The surface patch considered in this chapter contains the only tryptophan in its protein, a broad aromatic side chain beside a helix rich in lysine and a run of acidic residues. The protein is the ribonuclease P protein component of a bacterium from the Pseudomonadota, the partner of the catalytic RNA that trims precursor tRNAs. The binder was a nanobody of 122 residues. Every structure and every change in binding described here was computed by a model; none was measured.

Target sequence: MAVRVRRLMVRSDFLKVKLGRRASTQSFVVQYLDVEAEDGLAVGFTASTKGVGNAVARNRARRRLKAVFDEVCRLNPDAAGQGKWLVLVAKAPILEIDYKYLVKDMRKALTEAGITC

Starting nanobody, numbered sequentially along the chain: QVQLQESGGGLVQAGGSLRLSCAASGTIYIITVMGWYRQAPGKERELVASIDSGGKADYADSVKGRFTISRDNAKNTVYLQMNSLKPEDTAVYYCAVVAEPRGRRGSLYLYWGQGTQVTVSS

Predicted starting complex, target first:
């Protein structure tokens, strides 16, 4: 059966991942937590008013993060079996950074977090 | 289900040291990460340090170089060695643990200790 990357959606799950490790880029942070491989890969996306701005800006930030994560990792069928919980936290530069640099930064940050994509 | 017992807080002069401990006990589970938060009066609770099961640690910038986190996986115990203490380190320190019940997919639980007071006098 196909294993899928799960979504983390609730604040309590984000708090759990916050206790874990982090990998930072100029436009986002990857917070990550090792779990058993059977639990698979889960990812959440967040943007705050303080860090990013108003609702339009936050929605755009989350959309850009999700798009680049999908391209770099989620669409690889082997990614979902890795035991990690991730939270991707937007920083303001994500609103203006060129997409090609987002892709490069995402590959580097996920590699630092020990994720094979 | 998981119970956390903290110890090692107290009163110390600036420049001094304290070592906090937190032992986790309870139901069958895997402890994924252990760490310490602190909360000073009138401030938000902040993450101080965390350590994963492989011994890799992260620290808040305000404590880097002064605090060391470690864990004993056999005892499910986490330690925080606090050196070169400053009055601004005064807070209630809370042990925090993320645990994964054995045999239950997608379930992680966050547990908190009751807190131990650390007071650093100038």
């Amino acid at each position: 059966m196909a294993v899928r990357v799960r979504r983390l959606m609730v604040r309590s799950d984000f708090l759990k991942v916050k206790l874990g490790r982090r990998a930072s880029t100029q436009s986002f942070v990857v917070q990550y937590l090792d779990v058993e491989a059977e639990d698979g890969l889960a990812v959440g996306f967040t943007a705050s008013t303080k860090g990013v701005g108003n609702a339009v800006a936050r929605n755009r930030a989350r959309r850009r993060l999700k798009a680049v994560f999908d391209e770099v990792c989620r669409l690889n069928p082997d990614a979902a079996g890795q035991g990690k919980w991730l939270v991707l936290v937007a920083k303001a530069p994500i609103l203006e950074i060129d997409y090609k640099y987002l892709v490069k930064d995402m590959r580097k940050a996920l590699t630092e977090a020990g994720i094979t994509c | 289900q998981v119970q956390l017992q903290e110890s090692g807080g107290g009163l110390v002069q600036a420049g001094g040291s304290l070592r906090l401990s937190c032992a986790a006990s309870g139901t069958i589970y895997i402890i994924t990460v252990m760490g310490w938060y602190r909360q000073a009066p009138g401030k938000e609770r902040e993450l101080v340090a965390s350590i994963d099961s492989g011994g890799k640690a992260d620290y808040a910038d305000s404590v880097k170089g002064r605090f060391t986190i470690s864990r004993d996986n056999a005892k499910n115990t986490v330690y925080l060695q606090m050196n070169s203490l400053k009055p601004e380190d005064t807070a209630v320190y809370y042990c925090a643990v993320v645990a994964e019940p054995r045999g239950r997919r997608g379930s992680l639980y966050l547990y908190w200790g009751q807190g131990t007071q650390v007071t650093v006098s100038s």

The tryptophan is W85 of the target. Around it lay target residues L15, K16, K18 and L19 on helices, R21, R22, L33 and D34 on strands, and V35 and E36 in a loop, with E38 and D39 close by. In the starting model, the binder's L108, in CDR3, packed against V35 and W85, and its backbone hydrogen-bonded to K16. Target L19 was the greasy centre, touched by binder residues from all three CDRs and the framework. Binder D58, in CDR2, formed a salt bridge with target R21. This design was the first incumbent, and each mutant was compared with the incumbent of its time.

The first mutant carried R105K, in CDR3. It was about as likely to bind as the incumbent, by the model, and the incumbent stayed. The R105 side chain had packed on target E38 and hydrogen-bonded to its backbone; K105 made only slight contact with D39. Both side chains are positively charged, which may be what counted most beside these acids.

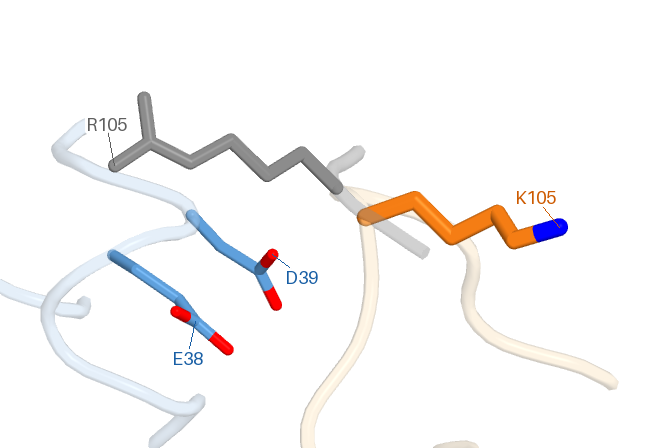
R105K, with the old side chain in gray, the new one in orange and target residues E38 and D39 in blue. These views use one predicted model apiece and draw its polar contacts as dashes; the discussion ignores those that don't recur across predictions.

S50T changed a CDR2 residue at the centre of the interface. The mutant was less likely to bind, by the model, and was dropped. Yet T50 kept both contacts of S50, packing on target L19 and hydrogen-bonding to its backbone, so the contacts do not explain the loss. Threonine's extra bulk may have been unwelcome in a close-packed spot.

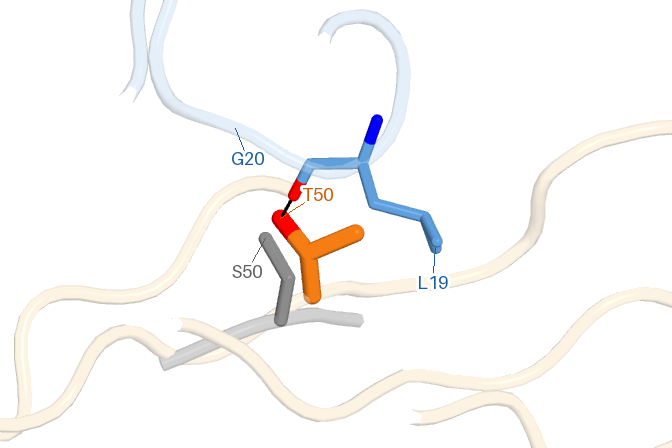
S50T, shown with target residues L19 and G20.

The next mutant combined three changes: A57N in CDR2, with G106S and L108F in CDR3. It was far less likely to bind, by the model, and the incumbent was kept. Before the changes, A57 had only grazed target R21, the backbone of G106 had hydrogen-bonded to D39, and L108 had sat against V35 and W85. The model could not place the mutant with confidence, so no new contacts can be read, and the trial alone cannot say which change did the harm.

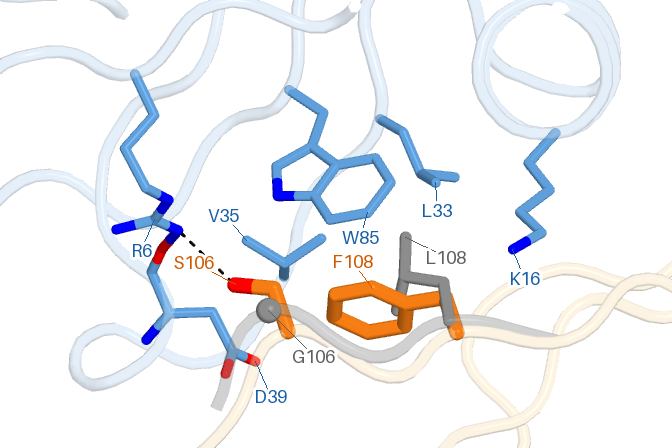
L108F and G106S, shown with target residues R6, K16, L33, V35, D39 and W85.

L108D altered the same CDR3 leucine by itself, and the mutant was far less likely to bind, according to the model. The starting design remained the incumbent. L108 had been buried against target V35 and W85, whereas D108 gave no dependable placement. A charged side chain probably paid too high a price for entering a nonpolar pocket.

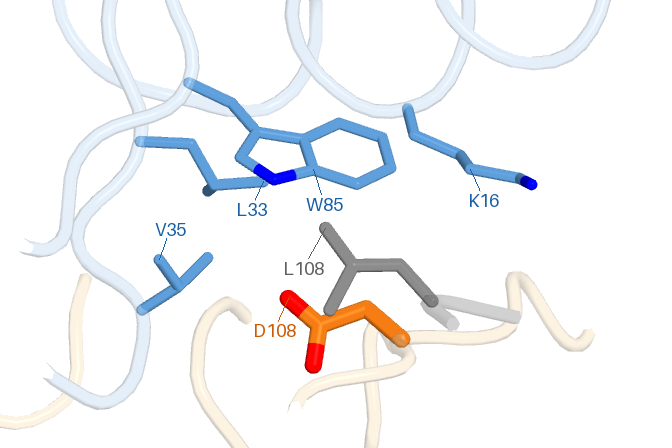
L108D, laid onto the earlier design's pose, with target residues K16, L33, V35 and W85.

In CDR1, I30V shortened a side chain that had packed on target E36. By the model the mutant was neither more nor less likely to bind, to any clear degree, and it was not carried forward. V30 had no steady contact with the target. Several neighbouring contacts also went, including the packing of binder D58 on R21, while binder L110 gained contact with K16. A nonpolar side chain against an acid may have contributed little in the first place.

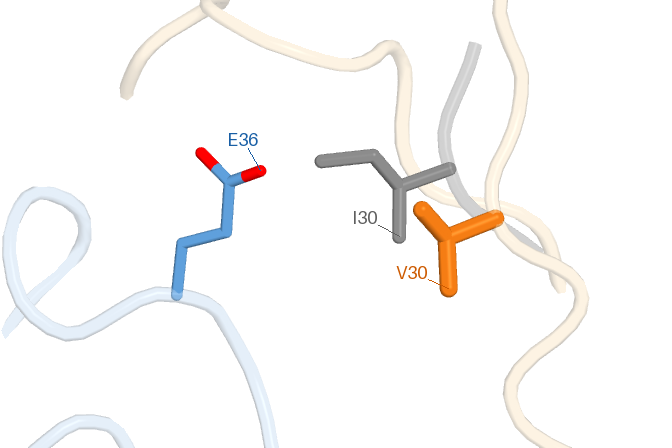
I30V, shown with target residue E36.

V97P changed a CDR3 residue that had only brushed target L19. The mutant was far less likely to bind, by the model, and the incumbent stood. So slight a contact cannot account for so large a loss, and the mutant had no reliable pose to examine. Proline stiffens the backbone, so the loop may no longer have been able to take its former shape.

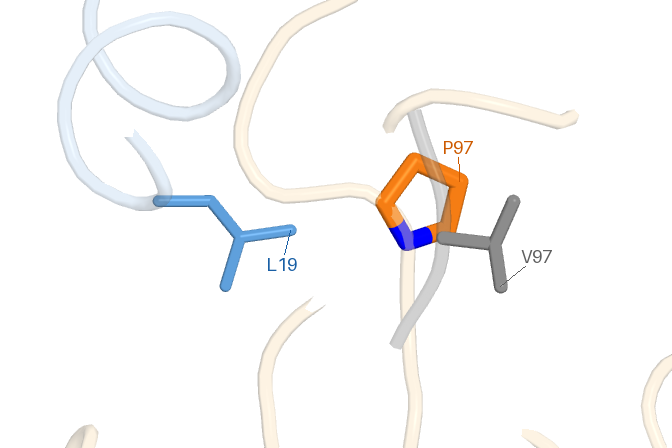
V97P, laid onto the earlier design's pose, with target residue L19.

Y109F removed a hydroxyl group from the CDR3 residue after L108. The model rated this mutant about as likely to bind as the incumbent, which was retained. Y109 had touched target K16 only lightly, and F109 made no steady contact. The hydroxyl therefore seems to have mattered little here.

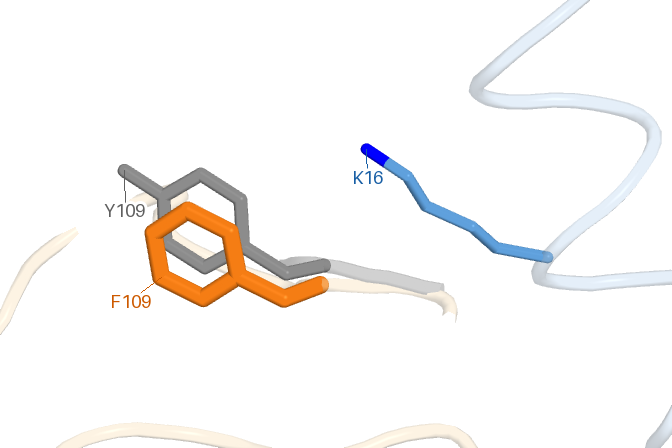
Y109F, shown with target residue K16.

L108F, now without companions, replaced the CDR3 leucine with a larger, aromatic residue. The mutant was far less likely to bind, by the model, and was set aside. The contacts of L108 with V35, W85 and K16 had no trustworthy counterpart in the mutant. F108 is nonpolar too, so its size is the likelier problem. This change was enough to cause a large loss by itself, although the earlier triple mutant may have had other faults as well.

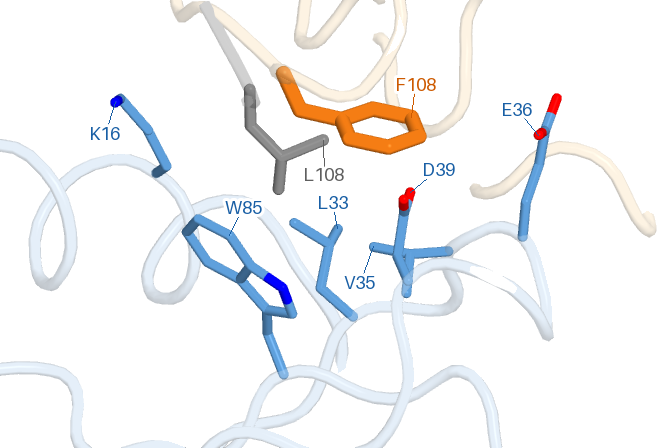
L108F, laid onto the earlier design's pose, with target residues K16, L33, V35, E36, D39 and W85.

T32N lay in CDR1, opposite the target strand that holds L33 and D34. This mutant was more likely to bind, by the model, and it became the new incumbent. T32 had packed on target L33; N32 instead hydrogen-bonded through its side chain to the backbone of D34. The polar amide probably suited this exposed stretch of backbone better than the smaller threonine did.

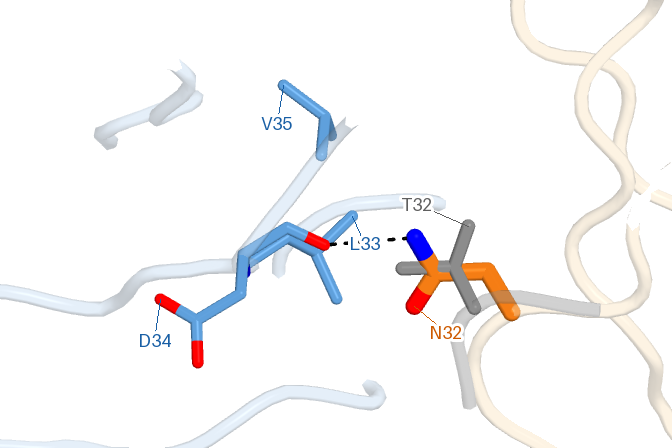
T32N, shown with target residues L33, D34 and V35.

G106K, made in the design carrying N32, put a long, positively charged side chain into CDR3. The mutant was about as likely to bind as the incumbent, by the model, and was not adopted. The backbone hydrogen bond from G106 to target D39 disappeared, as did the packing of binder R105 on E38. K106 packed on target R6 instead, where two positive charges came close together. The new contact and that repulsion may roughly have cancelled.

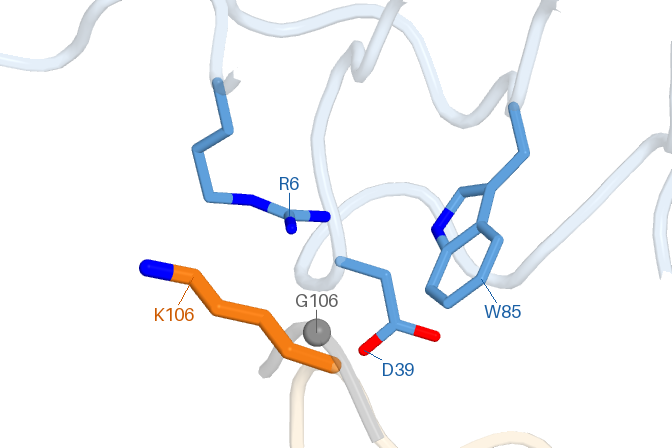
G106K, shown with target residues R6, D39 and W85.

N32D changed the newly introduced CDR1 asparagine to an aspartate of nearly the same size. The mutant was far less likely to bind, by the model, so N32 stayed. N32 had hydrogen-bonded to the backbone of target D34, while D32 had no confident placement. With size almost unchanged, the added negative charge near D34 is the likely cause.

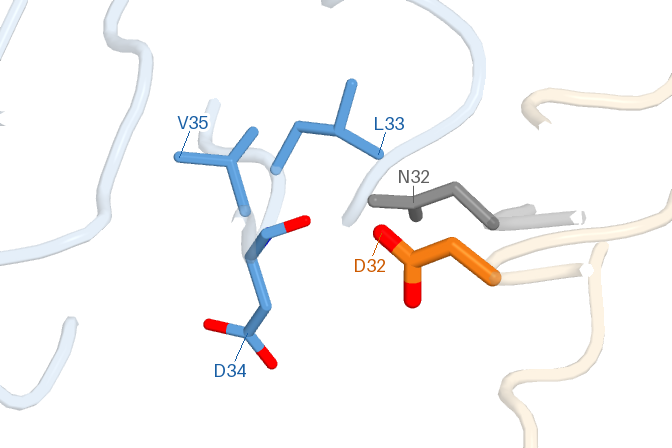
N32D, shown with target residues L33, D34 and V35.

The following mutant joined D52Y + D58W, both in CDR2, with G106R in CDR3. It was less likely to bind, by the model, and the incumbent held its place. D52 had sat near the like charge of target D34; Y52 packed on G20, R21, L33 and D34 and hydrogen-bonded to the backbone of the target's Y32. W58 packed on R22 but gave up the salt bridge of D58 with R21. R106 kept the backbone hydrogen bond to D39 and packed on R6, another positive charge. The lost salt bridge may have outweighed the added packing, but the changes were not separated.

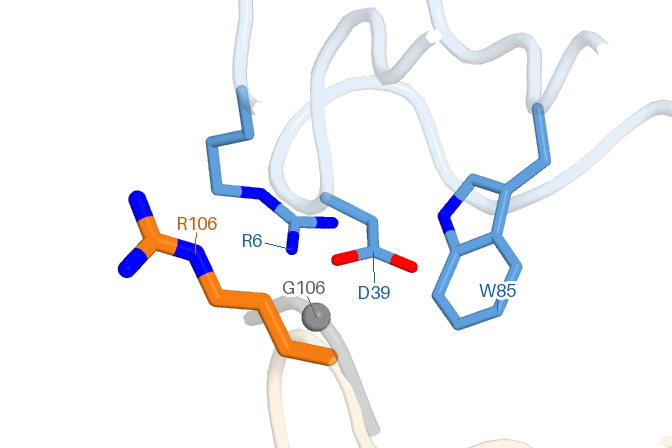
G106R, shown with target residues R6, D39 and W85.

R105P returned to the CDR3 arginine beside the target's acids. The mutant was less likely to bind, by the model, and was rejected. In the incumbent, R105 packed on target E38 and D39, though it also lay near the like charge of R6. P105 kept only a faint contact with D39. Lysine had been tolerated here in the starting design, so the loss of positive charge is a reasonable explanation.

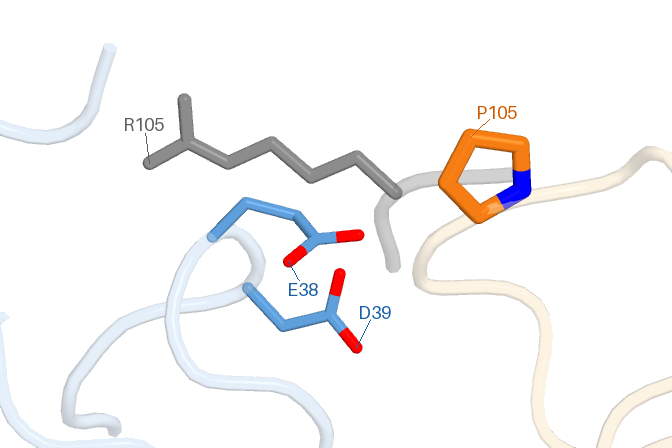
R105P, with the old binder laid onto the new pose and target residues E38 and D39.

V98G removed a nonpolar CDR3 side chain. By the model the mutant was far less likely to bind, and the incumbent was unchanged. V98 had packed on target K16; glycine has no side chain with which to do so, and the mutant yielded no confident pose. The loss of nonpolar bulk probably left a gap.

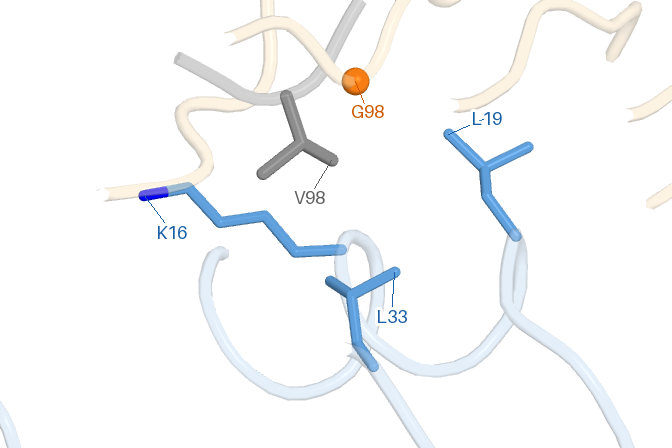
V98G, shown with target residues K16, L19 and L33.

I30R + N32D + L108D changed two CDR1 residues and the CDR3 leucine together. The mutant was far less likely to bind, by the model, and was discarded. It lost a dependable pose, and with it the packing of I30 on target E36, the hydrogen bond of N32 to the backbone of D34, and the contacts of L108 with V35, W85 and K16. N32D and L108D had each brought a large loss alone, so either could account for this one; the effect of I30R remained hidden.

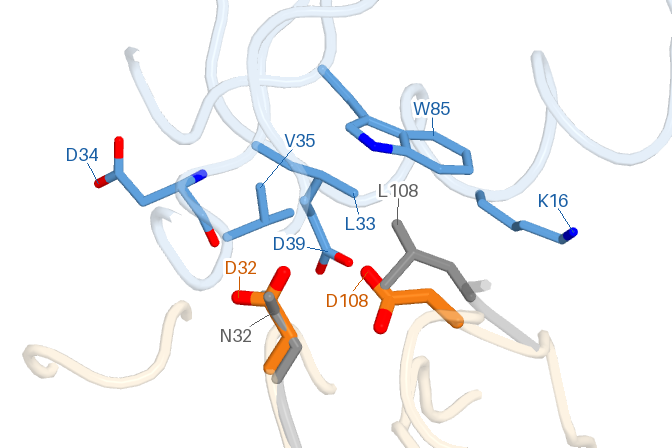
L108D and N32D, laid onto the earlier design's pose, with target residues K16, L33, D34, V35, D39 and W85.

E100Y replaced an acidic residue of CDR3 with a tyrosine. The mutant was more likely to bind, by the model, and succeeded the N32 design as incumbent. E100 had packed on target V35 but lay near the like charges of E36 and D39. Y100 packed on E36 and D39, hydrogen-bonding to the backbone of the first and to the second itself. Some neighbouring contacts were lost, among them the backbone hydrogen bond from G106 to D39. Removing a negative charge from between two acids probably helped.

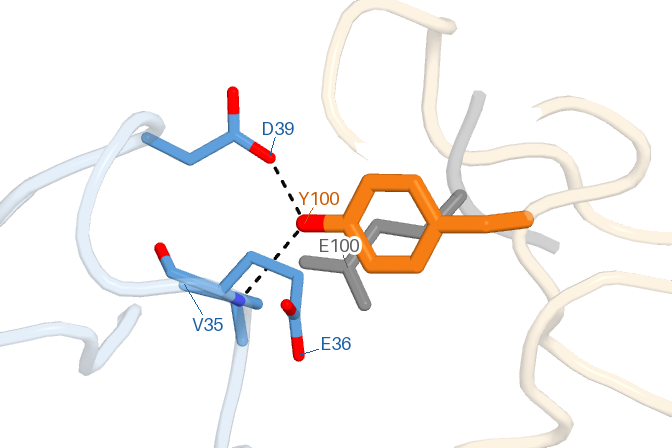
E100Y, shown with target residues V35, E36 and D39.

The next mutant carried I30R + V33T in CDR1 and S107R in CDR3. It was more likely to bind, by the model, and all three changes were carried forward with N32 and Y100. I30 had merely packed on target E36, whereas R30 formed a salt bridge with it. T33 kept the packing of V33 on L19 and L33 and added a side-chain hydrogen bond to the backbone of L19. Position 107 had no steady contact before or after. The opposite charges at R30 and E36 offer a plausible reason for the gain, but the three contributions were not isolated.

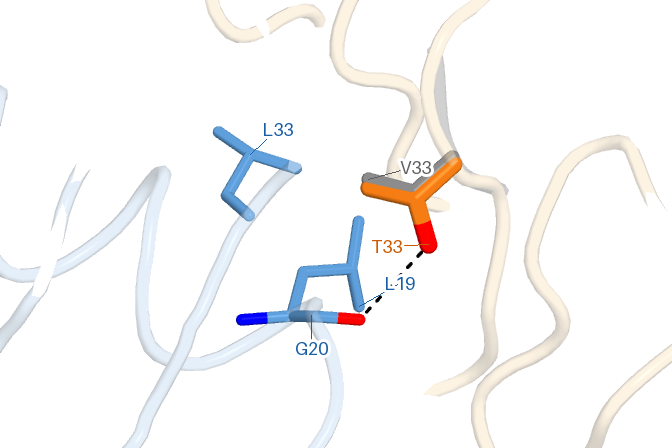
V33T, shown with target residues L19, G20 and L33.

N32A + Y100R + L110E altered one CDR1 residue and two in CDR3. The mutant was far less likely to bind, by the model, and the incumbent survived. A32 packed on target L33 but lost the hydrogen bond to the backbone of D34. R100 exchanged tyrosine's contacts for salt bridges with E36 and D39. L110 had packed on L15 and K16; E110 packed on L19. Binder T33 and S50 also lost their hydrogen bonds to the backbone of L19. The new salt bridges evidently did not make up for the combined losses, whose shares cannot be told apart.

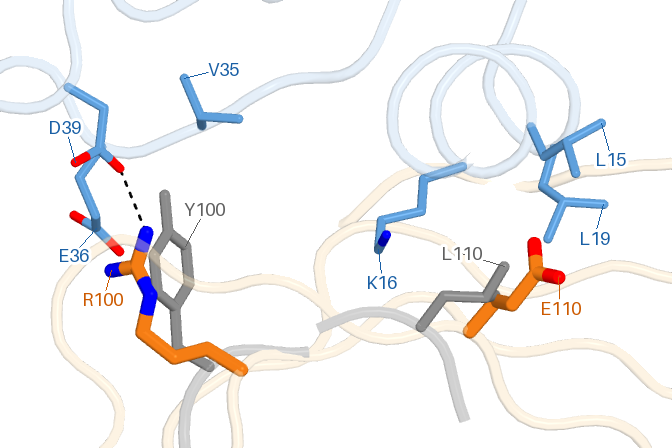
Y100R and L110E, shown with target residues L15, K16, L19, V35, E36 and D39.

A57G trimmed a small CDR2 side chain at the margin of the interface. The mutant was about as likely to bind as the incumbent, by the model, and was not taken up. Both A57 and G57 only grazed target R21, which fits the absence of any clear effect.

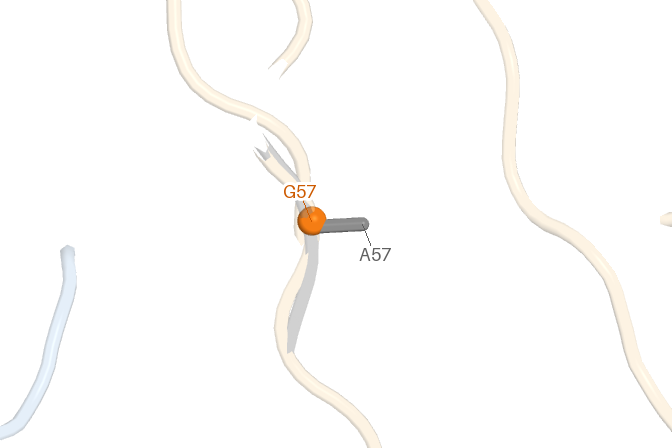
A57G, where no target residue is close enough to be drawn.

The best design was therefore the incumbent carrying I30R + T32N + V33T + E100Y + S107R. It was far more likely to bind than the starting nanobody, by the model, which also placed its interface with confidence. In that model, binder D52 and D58 both formed salt bridges with target R21, and binder R104 formed one with E38.

Final nanobody: QVQLQESGGGLVQAGGSLRLSCAASGTIYRINTMGWYRQAPGKERELVASIDSGGKADYADSVKGRFTISRDNAKNTVYLQMNSLKPEDTAVYYCAVVAYPRGRRGRLYLYWGQGTQVTVSS

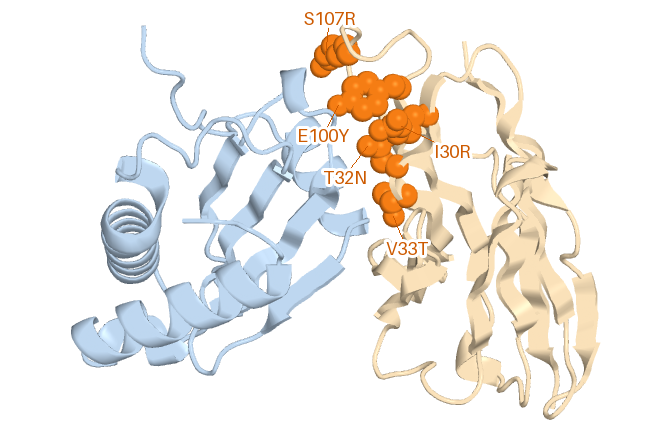
The whole final complex, with the target in pale blue, the binder in pale orange and the side chains that differ from the start as orange spheres.

Taken together, the predictions favor a binder with a nonpolar core and a rim matched to the target's charges. Binder position 108 called most clearly for leucine, set against W85 and K16: phenylalanine and aspartate each brought a large predicted loss. Position 98 needed more side chain than glycine offers, and position 97 did not accept proline. At position 50, serine was preferred to threonine beside L19.

Near D34, position 32 favored asparagine, a neutral side chain able to hydrogen-bond to the backbone; aspartate was strongly disfavored. At position 100, tyrosine was preferred to glutamate beside E36 and D39, while arginine was seen only in a failed combination. Position 105 tolerated lysine in place of arginine but not proline, consistent with a use for positive charge near E38 and D39. Arginine at 30 and threonine at 33 made fitting contacts with E36 and L19, but their benefit was seen only jointly and with S107R. The acids at 52 and 58 suit R21 in the final model, though replacing them was tested only together with another change.

Positions 57 and 109 had little influence when changed alone, to glycine and phenylalanine respectively. What the predictions advise against is added negative charge beside the acidic stretch, and charge or excess bulk where L108 meets W85.